# Nanobody mutations at a helix and loop site on a LuxR family regulator

A surface that mixes carboxylates with aliphatic side chains poses an awkward chemical problem: a binder has to cover the nonpolar groups without stripping water from charges that it cannot pair. The site examined here, on a regulatory LuxR family protein from Raoultella, is such a surface, with isoleucines and serines on helices beside acidic loops. All structures and binding outcomes below are predictions drawn from a computed interface, not measurements.

Target sequence: MVVNVLIDIGNTFTRYAIIQICEEIIYETPEVSYNFYYNREHVNISNIVFTEMSPGEYYLCHELASEAYISDKIFILHQETNRVIRSRLPNCIHNSIFVPDNITVSNFKKMISTAIEKIISQDITPDSEKTKWTCLNCQFKSLTPIQSQILYASFIGLNTTEIANQFSLKYKTVFSHKNNIMAKFDISNKIELQSFARIIYKRRK

Starting nanobody: EVQLVESGGGLVQTGDSLRLSCAASGSVAGASYMAWFRQAPGKQRELVARVLRNGRLVYADFAKVRFTISRDTAKQTVYLQMSSLRPEDTAVYYCAVVKKLKTYWGQGTQVTVSS

Folding the sequences together gives this model.
């Protein structure tokens, strides 16, 4: 029996730690093995997914559409869990397991063990047709055109006054748009807003 | 813990049928699956069939037509009905239970098919 694991995490040390935990879990089940994947193109064949999210990122459209993403087999690594409201999440991550960065190895292993045991007891194969139904009436959030323009201008280093001049807006209007972005995506401060902008406007090279 | 005792192996002729039994002592409640494996001389252990917790049956390609796995939950027993036996089916047949991500093996039962 083969368990397909997608590790959608760029940090090599975190990636190796997850692999080691997975292999320890099946030590006494030598008839069970893994395939490890690192690219989201394999999401449709994956039984279990590990990914990272930062503040604001939770409410975006992730297009993580497989039956594995509808179930409690998606692990979201993040800094803090107490701000996320599960009922407001997009459909594809609604039942995700949230893993805070201060989790012990022991507790993380228990979470993964529960997911693997469920996979091997049910022999559920991911189904790409159910992917389409997962996105039906999804409550993901997006930036309006003006919000996107203001966030990008801030990301490239323009201050509120410069943004206001560039878009022929009042200073208070630009400030209000920034606050509305922060409220929409549950972003608490300038550092989180800048990190959110970086995620949206990743380097194009 | 779980202990497994296989029975029903032996020497048979080509074309014969044979029924293997595996009785579990200790609880198999909540086991992920119960299975039959076989190991021919000089070969790796291979899956024959398994019954999942939800009752779904999974067979190896060579077993799909000639072999039937079944379970008696009340007796904590799993069976392998083997029909139209061939010399290629000669192996030690092992019962297995996977519970809490640990595999419990029986001692094995020898099946020998002569021409």
């Amino acid at each position: 029996m083969v368990v397909n694991v997608l590790i959608d995490i760029g940090n090599t040390f975190t990636r190796y730690a997850i692999i080691q935990i997975c292999e320890e879990i099946i030590y006494e089940t030598p008839e069970v093995s893994y395939n490890f994947y690192y690219n989201r193109e394999h999401v449709n064949i994956s039984n279990i997914v590990f990914t990272e999210m930062s503040p604001g990122e939770y409410y975006l459209c992730h297009e993580l559409a497989s039956e594995a993403y509808i179930s409690d087999k998606i692990f979201i690594l993040h800094q803090e869990t107490n701000r996320v409201i599960r009922s407001r999440l997009p459909n594809c991550i609604h039942n995700s397991i949230f893993v805070p960065d201060n989790i012990t190895v022991s507790n993380f292993k228990k979470m993964i063990s529960t997911a693997i045991e469920k996979i091997i007891s049910q022999d559920i194969t991911p189904d790409s047709e159910k992917t389409k139904w997962t996105c039906l009436n999804c409550q993901f959030k997006s930036l309006t055109p003006i919000q996107s323009q203001i966030l990008y201008a801030s990301f490239i280093g323009l201050n509120t006054t410069e943004i206001a001049n560039q878009f022929s807006l009042k200073y208070k209007t630009v400030f209000s748009h920034k606050n509305n972005i922060m409220a929409k995506f549950d972003i608490s401060n300038k550092i989180e807003l800048q990190s959110f902008a970086r995620i949206i406007y990743k380097r194009r090279k | 813990e779980v202990q497994l005792v296989e029975s029903g192996g032996g020497l048979v002729q080509t074309g014969d049928s044979l029924r293997l039994s595996c009785a579990a002592s200790g609880s198999v409640a909540g086991a992920s699956y119960m299975a039959w494996f076989r190991q021919a001389p000089g070969k790796q252990r291979e899956l024959v069939a398994r019954v999942l917790r939800n009752g779904r049956l999974v067979y190896a390609d060579f077993a799909k037509v000639r072999f039937t796995i079944s379970r008696d939950t009340a007796k904590q027993t799993v069976y392998l009905q083997m029909s139209s036996l061939r010399p290629e089916d000669t192996a030690v047949y092992y019962c297995a239970v996977v519970k809490k991500l640990k595999t419990y093996w029986g001692q094995g039962t020898q099946v020998t098919v002569s021409s």

Residues are numbered sequentially along each chain, without an antibody numbering scheme. Target residues are always labelled as such, and all others belong to the nanobody. Each round applies mutations chosen by a script to the baseline, the best design up to that point.

## CDR1, CDR2 and the target surface around them

Round 1 makes G30N in CDR1, where the glycine only grazes target E117. Predicted affinity rises, and N30 enters the baseline. The asparagine is just as peripheral, while elsewhere R50 gains a salt bridge to target D123 and K102 loses one to target E28. The local contacts do not explain the gain.

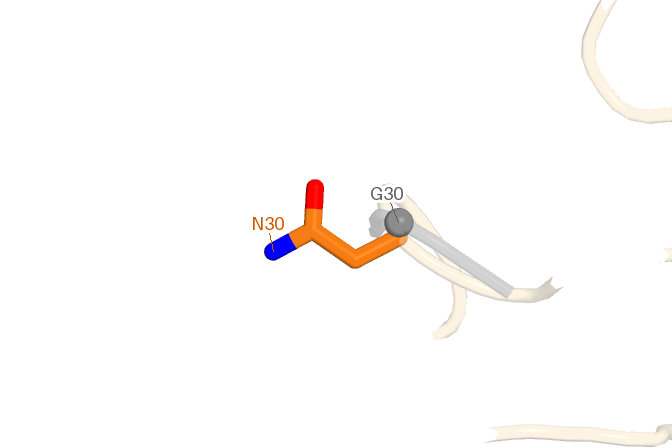
G30N, with no target residue near enough to draw; close-ups show the old side chain in gray, the new one in orange and target residues in blue. The close-ups each come from a single predicted structure, whose polar contacts are dashed; the text follows the consensus of the predictions, so the two can differ.

Round 2 combines N54H and V58H in CDR2. N54 lies at the edge of target S121 and Q122, and V58 brushes target D123. The variant is predicted to bind far worse and is dropped. The model cannot place it reliably, so its contacts are unknown. An imidazole ring may crowd the loop, but the effects of the two mutations cannot be separated.

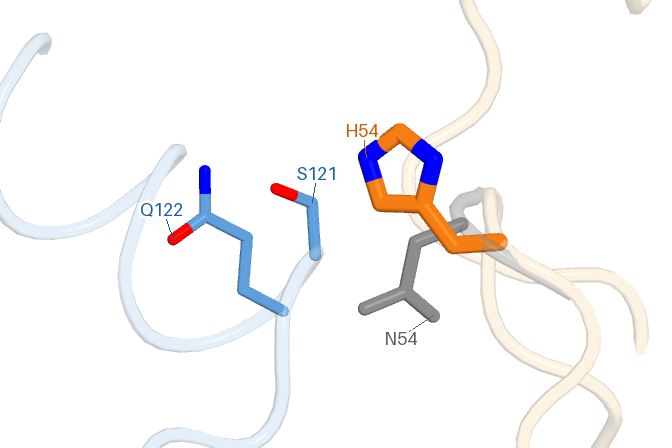
N54H beside target S121 and Q122.

Round 3 tests Y33S in CDR1. The tyrosine rests against target M1 and hydrogen-bonds to target E31. Predicted affinity falls sharply, so Y33 stays. No dependable binding mode emerges. Serine keeps a hydroxyl, but it is probably too short to reach the carboxylate and has no ring to cover the methionine.

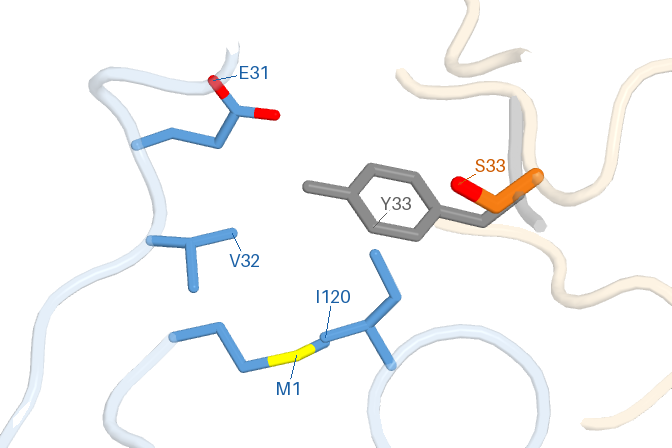
Y33S overlaid on the baseline pose, with target M1, E31, V32 and I120.

Round 4 introduces L52Y in CDR2, where the leucine lies against target S121, Q122 and D123. This design is predicted to bind better and becomes the baseline. Y52 still covers target S121 and Q122 but meets target M1 in place of D123. Around it, S32 gains a hydrogen bond to target S121, and N54 gains one to the backbone of target Q122. R53 takes over from R50 in pairing with target D123 and gives up its packing against target S121. The broad ring with its polar tip plausibly suits this partly polar surface and helps its neighbours line up.

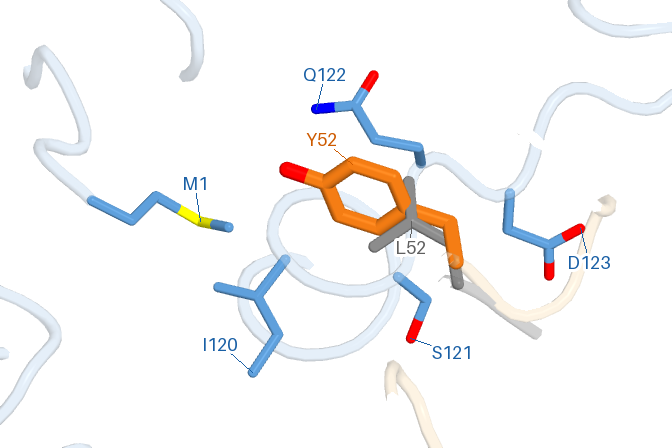
L52Y among target M1, I120, S121, Q122 and D123.

## CDR3, CDR1 and the target's E28 to E31 loop

Round 5 makes T103H in CDR3. The threonine shares a main-chain hydrogen bond with target E28 and also hydrogen-bonds to target E31. By the model, the variant is much less likely to bind, and T103 is retained. The complex has no trustworthy geometry. Where two backbones approach this closely, a histidine may be too bulky to preserve the bonding.

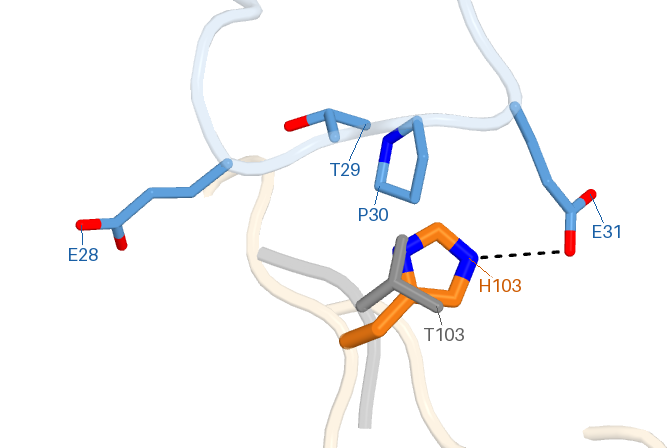
T103H next to target E28, T29, P30 and E31.

Round 6 pairs V98L with K100N in CDR3. V98 makes only glancing contact with target T29 and I120, as K100 does with target E117. Predicted affinity rises, and both mutations are carried forward. L98 now sits against target T29 and I120, whereas N100 has no consistent partner on the target. In CDR1, S32 adds a hydrogen bond to target E117, and Y33 settles against target E31 and I120. A closer fit around target I120 may account for the gain, although neither mutation can be credited alone.

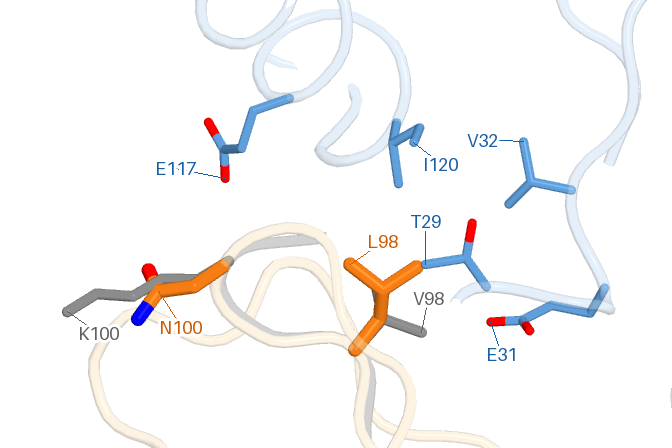
V98L and K100N, with target T29, E31, V32, E117 and I120.

Round 7 applies L98N to the leucine that now contacts target T29 and I120. Predicted affinity is about unchanged, and the baseline keeps L98. The asparagine only skims target T29, E31 and I120, and S32 loses its hydrogen bond to target S121. Since a polar residue of similar size serves about as well, hydrophobic packing here appears dispensable, which cautions against attributing the previous gain to it.

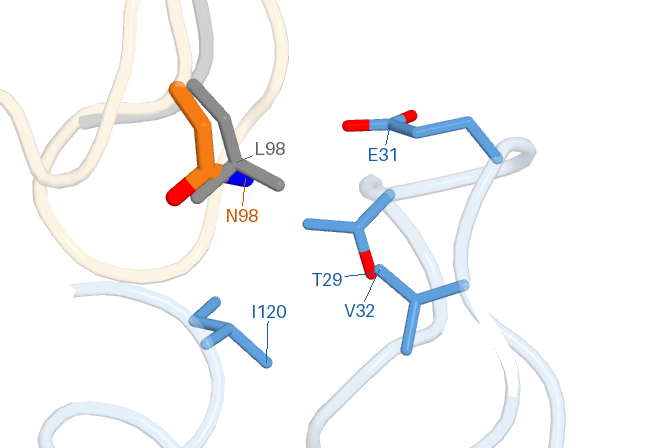
L98N near target T29, E31, V32 and I120.

Round 8 tests Y33W. The tyrosine by now lies against target M1, E31 and I120 and keeps its hydrogen bond to that glutamate. The design is predicted to bind much worse and is set aside. Its placement on the target is uncertain. Tryptophan is aromatic but wider and lacks the hydroxyl, so together with Y33S the result suggests that this position needs both the shape and the donor group of tyrosine.

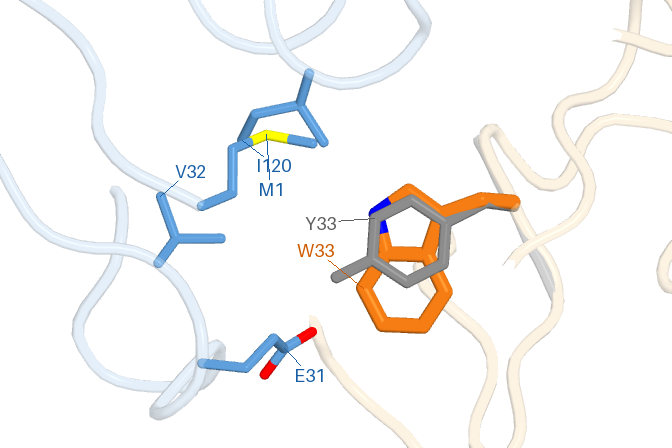
Y33W superimposed on the baseline pose, with target M1, E31, V32 and I120.

Round 9 combines A29S in CDR1 with L98R. A29 has no lasting contact with the target, while L98 leans on target T29 and I120. Predicted affinity falls steeply, and neither mutation is kept. No reliable complex is available to inspect. A long, charged arginine may not fit a space that accepts valine, leucine and asparagine, but an effect of A29S cannot be excluded.

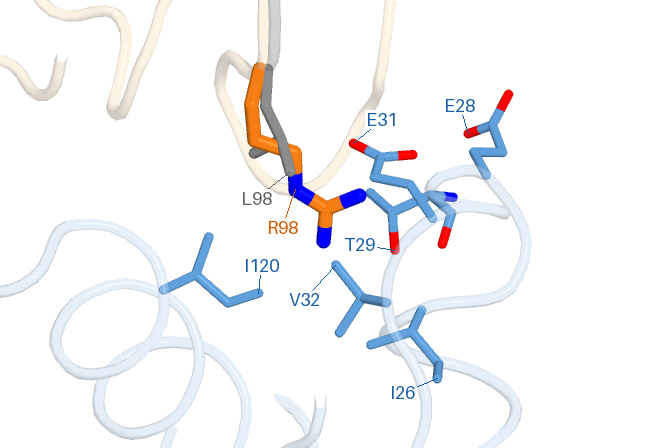
L98R overlaid on the baseline pose, with target I26, E28, T29, E31, V32 and I120.

## The target's N-terminus and helical face

Round 10 makes R50A in CDR2, where the arginine has only a faint contact with target M1. The model rates this variant far less likely to bind, so R50 remains. The nanobody adopts a different pose, with A50 against target F13. The arginine's slight direct contact does not explain so large a loss; it may instead support neighbouring side chains or offset the site's negative charge.

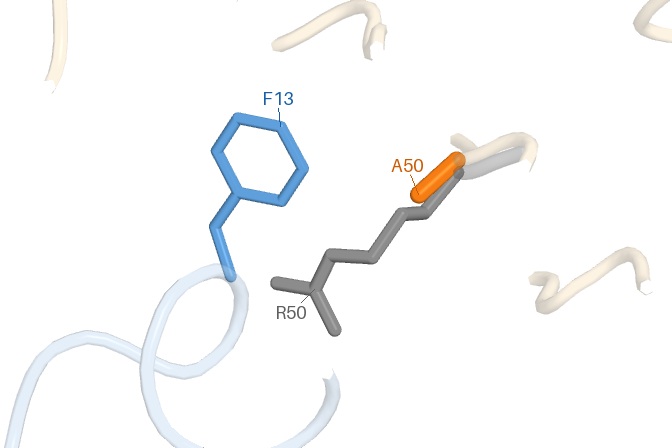
R50A with target F13, the earlier binder laid onto the new pose.

Round 11 applies Y52L, restoring the original residue where tyrosine covers target M1, S121 and Q122. Predicted affinity falls a long way, and Y52 is kept. The model no longer settles on a pose. The direction agrees with round 4, but leucine was compatible with a defined pose in the early designs, so the present interface may depend more heavily on the ring.

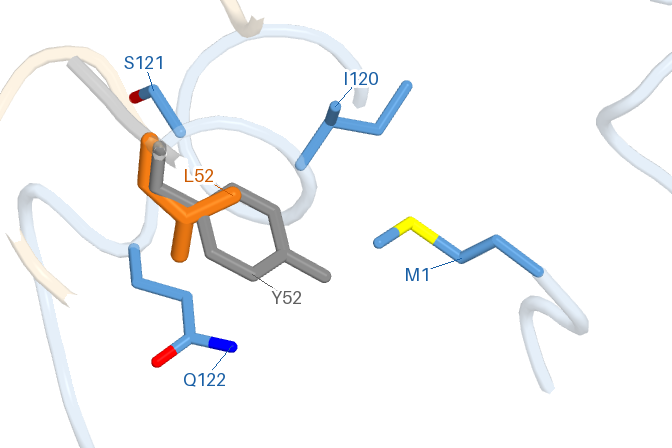
Y52L beside target M1, I120, S121 and Q122.

Round 12 introduces L101R in CDR3. The leucine lies across target I25, S113 and E117, all in helices. The variant is predicted to bind far worse and is discarded. It yields no credible binding geometry. Although arginine could in principle pair with target E117, the patch probably favors a compact nonpolar group against target I25.

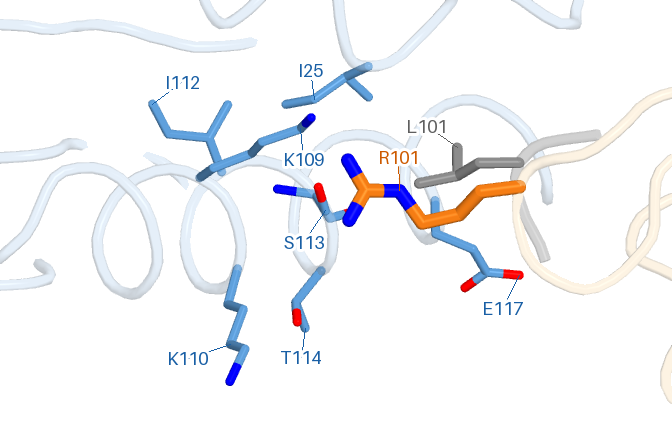
L101R placed on the baseline pose, with target residues including I25, K109, K110, S113 and E117.

## CDR2 at the target's Q122 and D123

Round 13 tests N54K, replacing an asparagine that hydrogen-bonds to the backbone of target Q122. Predicted affinity holds roughly level, and N54 stays in the baseline. The lysine trades that bond for a salt bridge to target D123. An ion pair at the rim competes with water, which may be why the exchange brings no clear advantage.

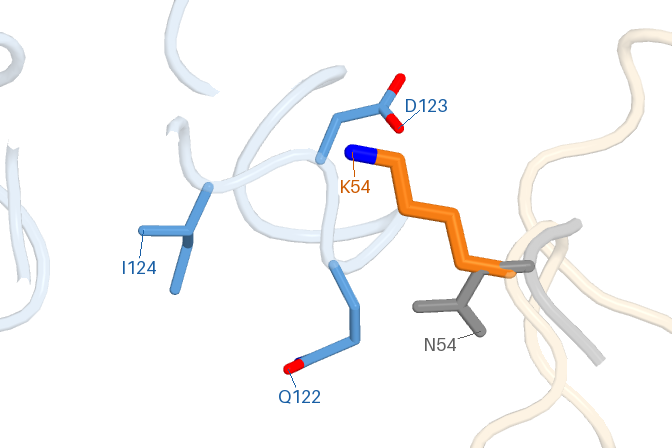
N54K near target Q122, D123 and I124.

Round 14 makes N54R, again starting from the asparagine bonded to the main chain of target Q122. The design is predicted to bind about as well as the baseline and is not adopted. The arginine lies along target D123, forms a salt bridge with it and hydrogen-bonds to the backbone of target I124. The cost of ordering and desolvating a long side chain may cancel the value of these contacts.

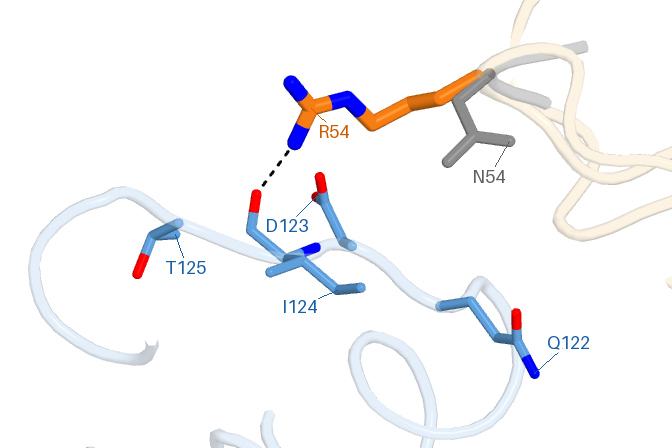
N54R alongside target Q122, D123, I124 and T125.

## Contacts across the three CDRs

Round 15 combines Y33M with R53Y. Y33 contacts target M1 and I120 and hydrogen-bonds to target E31, while R53 forms salt bridges with target E117 and D123 and a hydrogen bond with target S121. Predicted affinity falls heavily, and the baseline stands. The variant cannot be positioned with any certainty. Both mutations remove partners for target carboxylates, a plausible cause, although the share of each is unknown.

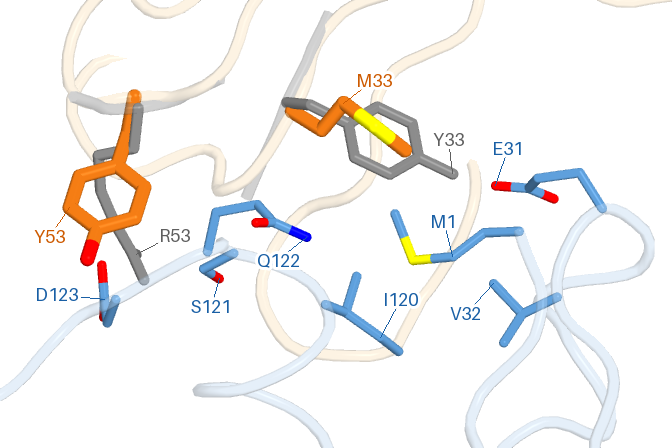
Y33M and R53Y overlaid on the baseline pose, with target M1, E31, V32 and I120 through D123.

Round 16 applies Y52W to the tyrosine resting on target M1, S121 and Q122. By the model, binding becomes much less likely, and the tyrosine is retained. No well-defined complex results. With leucine also disfavored, the position seems to call for the particular dimensions or polarity of tyrosine, which a larger nonpolar surface does not replace.

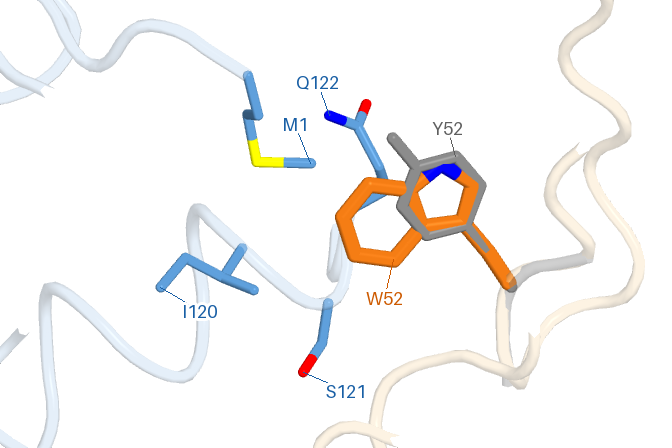
Y52W superimposed on the baseline pose, with target M1, I120, S121 and Q122.

Round 17 pairs R53V with T103Q. R53 engages target E117, S121 and D123, and T103 bonds to the backbone of target E28 while touching and hydrogen-bonding to target E31. The pair is predicted to bind far worse and is not kept. Its pose is unresolved. Valine cannot form the arginine's salt bridges, and glutamine may be too long for the threonine's place; either could account for the loss.

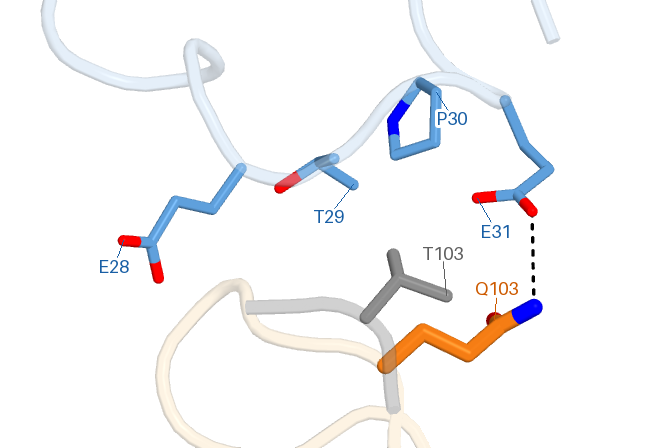
T103Q beside target E28, T29, P30 and E31.

Round 18 combines R50L and L101P. R50 just reaches target M1, and L101 covers target I25, S113 and E117. Predicted affinity falls markedly, leaving the baseline as it is. The model offers no dependable arrangement of the two chains. Proline may distort CDR3 and shorten its reach, but both positions have already proved sensitive when mutated singly, so the loss cannot be assigned to one.

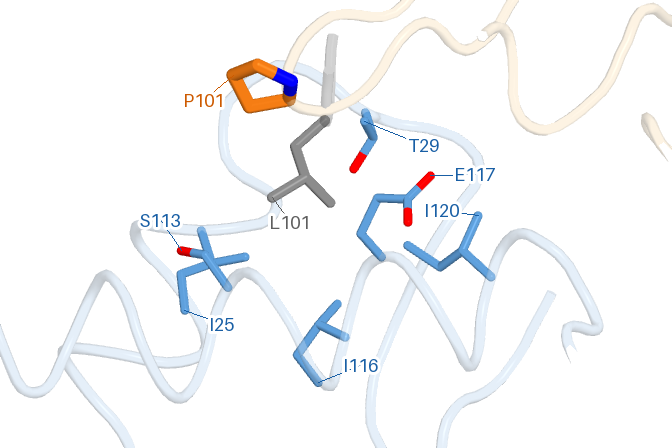
L101P laid onto the baseline pose, with target I25, T29, S113, I116, E117 and I120.

## The complete interface

The best design overall is the baseline from round 6, which carries G30N, L52Y, V98L and K100N. It is predicted to bind far better than the starting nanobody, with moderate confidence in the modelled interface.

Final nanobody: EVQLVESGGGLVQTGDSLRLSCAASGSVANASYMAWFRQAPGKQRELVARVYRNGRLVYADFAKVRFTISRDTAKQTVYLQMSSLRPEDTAVYYCAVLKNLKTYWGQGTQVTVSS

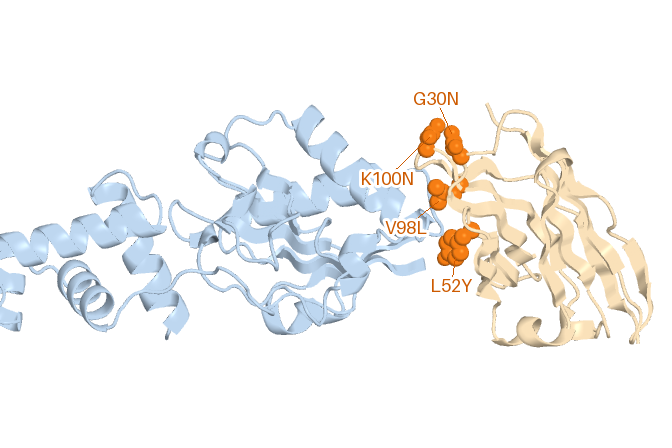
The whole final complex, with the target in pale blue, the nanobody in pale orange and the side chains that differ from the start as orange spheres.

The predictions favor tyrosines at nanobody positions 33 and 52. Both touch target M1, with Y33 also covering target I120 and bonding to target E31, and Y52 lying on target S121 and Q122. In CDR3 they favor an aliphatic leucine at 101 against target I25, and a small hydrogen-bonding threonine at 103 beside target E28 and E31.

The target's acids are also met by S32 at target E117, by K102 at target E28, and by R53 at target E117 and D123. The first two are untested, and R53 is mutated only alongside other residues. Arginine is preferred at 50 despite making little direct contact. There is more freedom at 54, where asparagine, lysine and arginine fare alike, and at 98, which accepts either leucine or asparagine.

The model disfavors shrinking or enlarging either tyrosine, placing arginine at 101, adding bulk at 103 and removing R50. An added salt bridge at the rim brings no clear predicted benefit. On this acidic site, the predictions favor side chains of well-matched size and hydrogen-bonding ability over extra positive charge.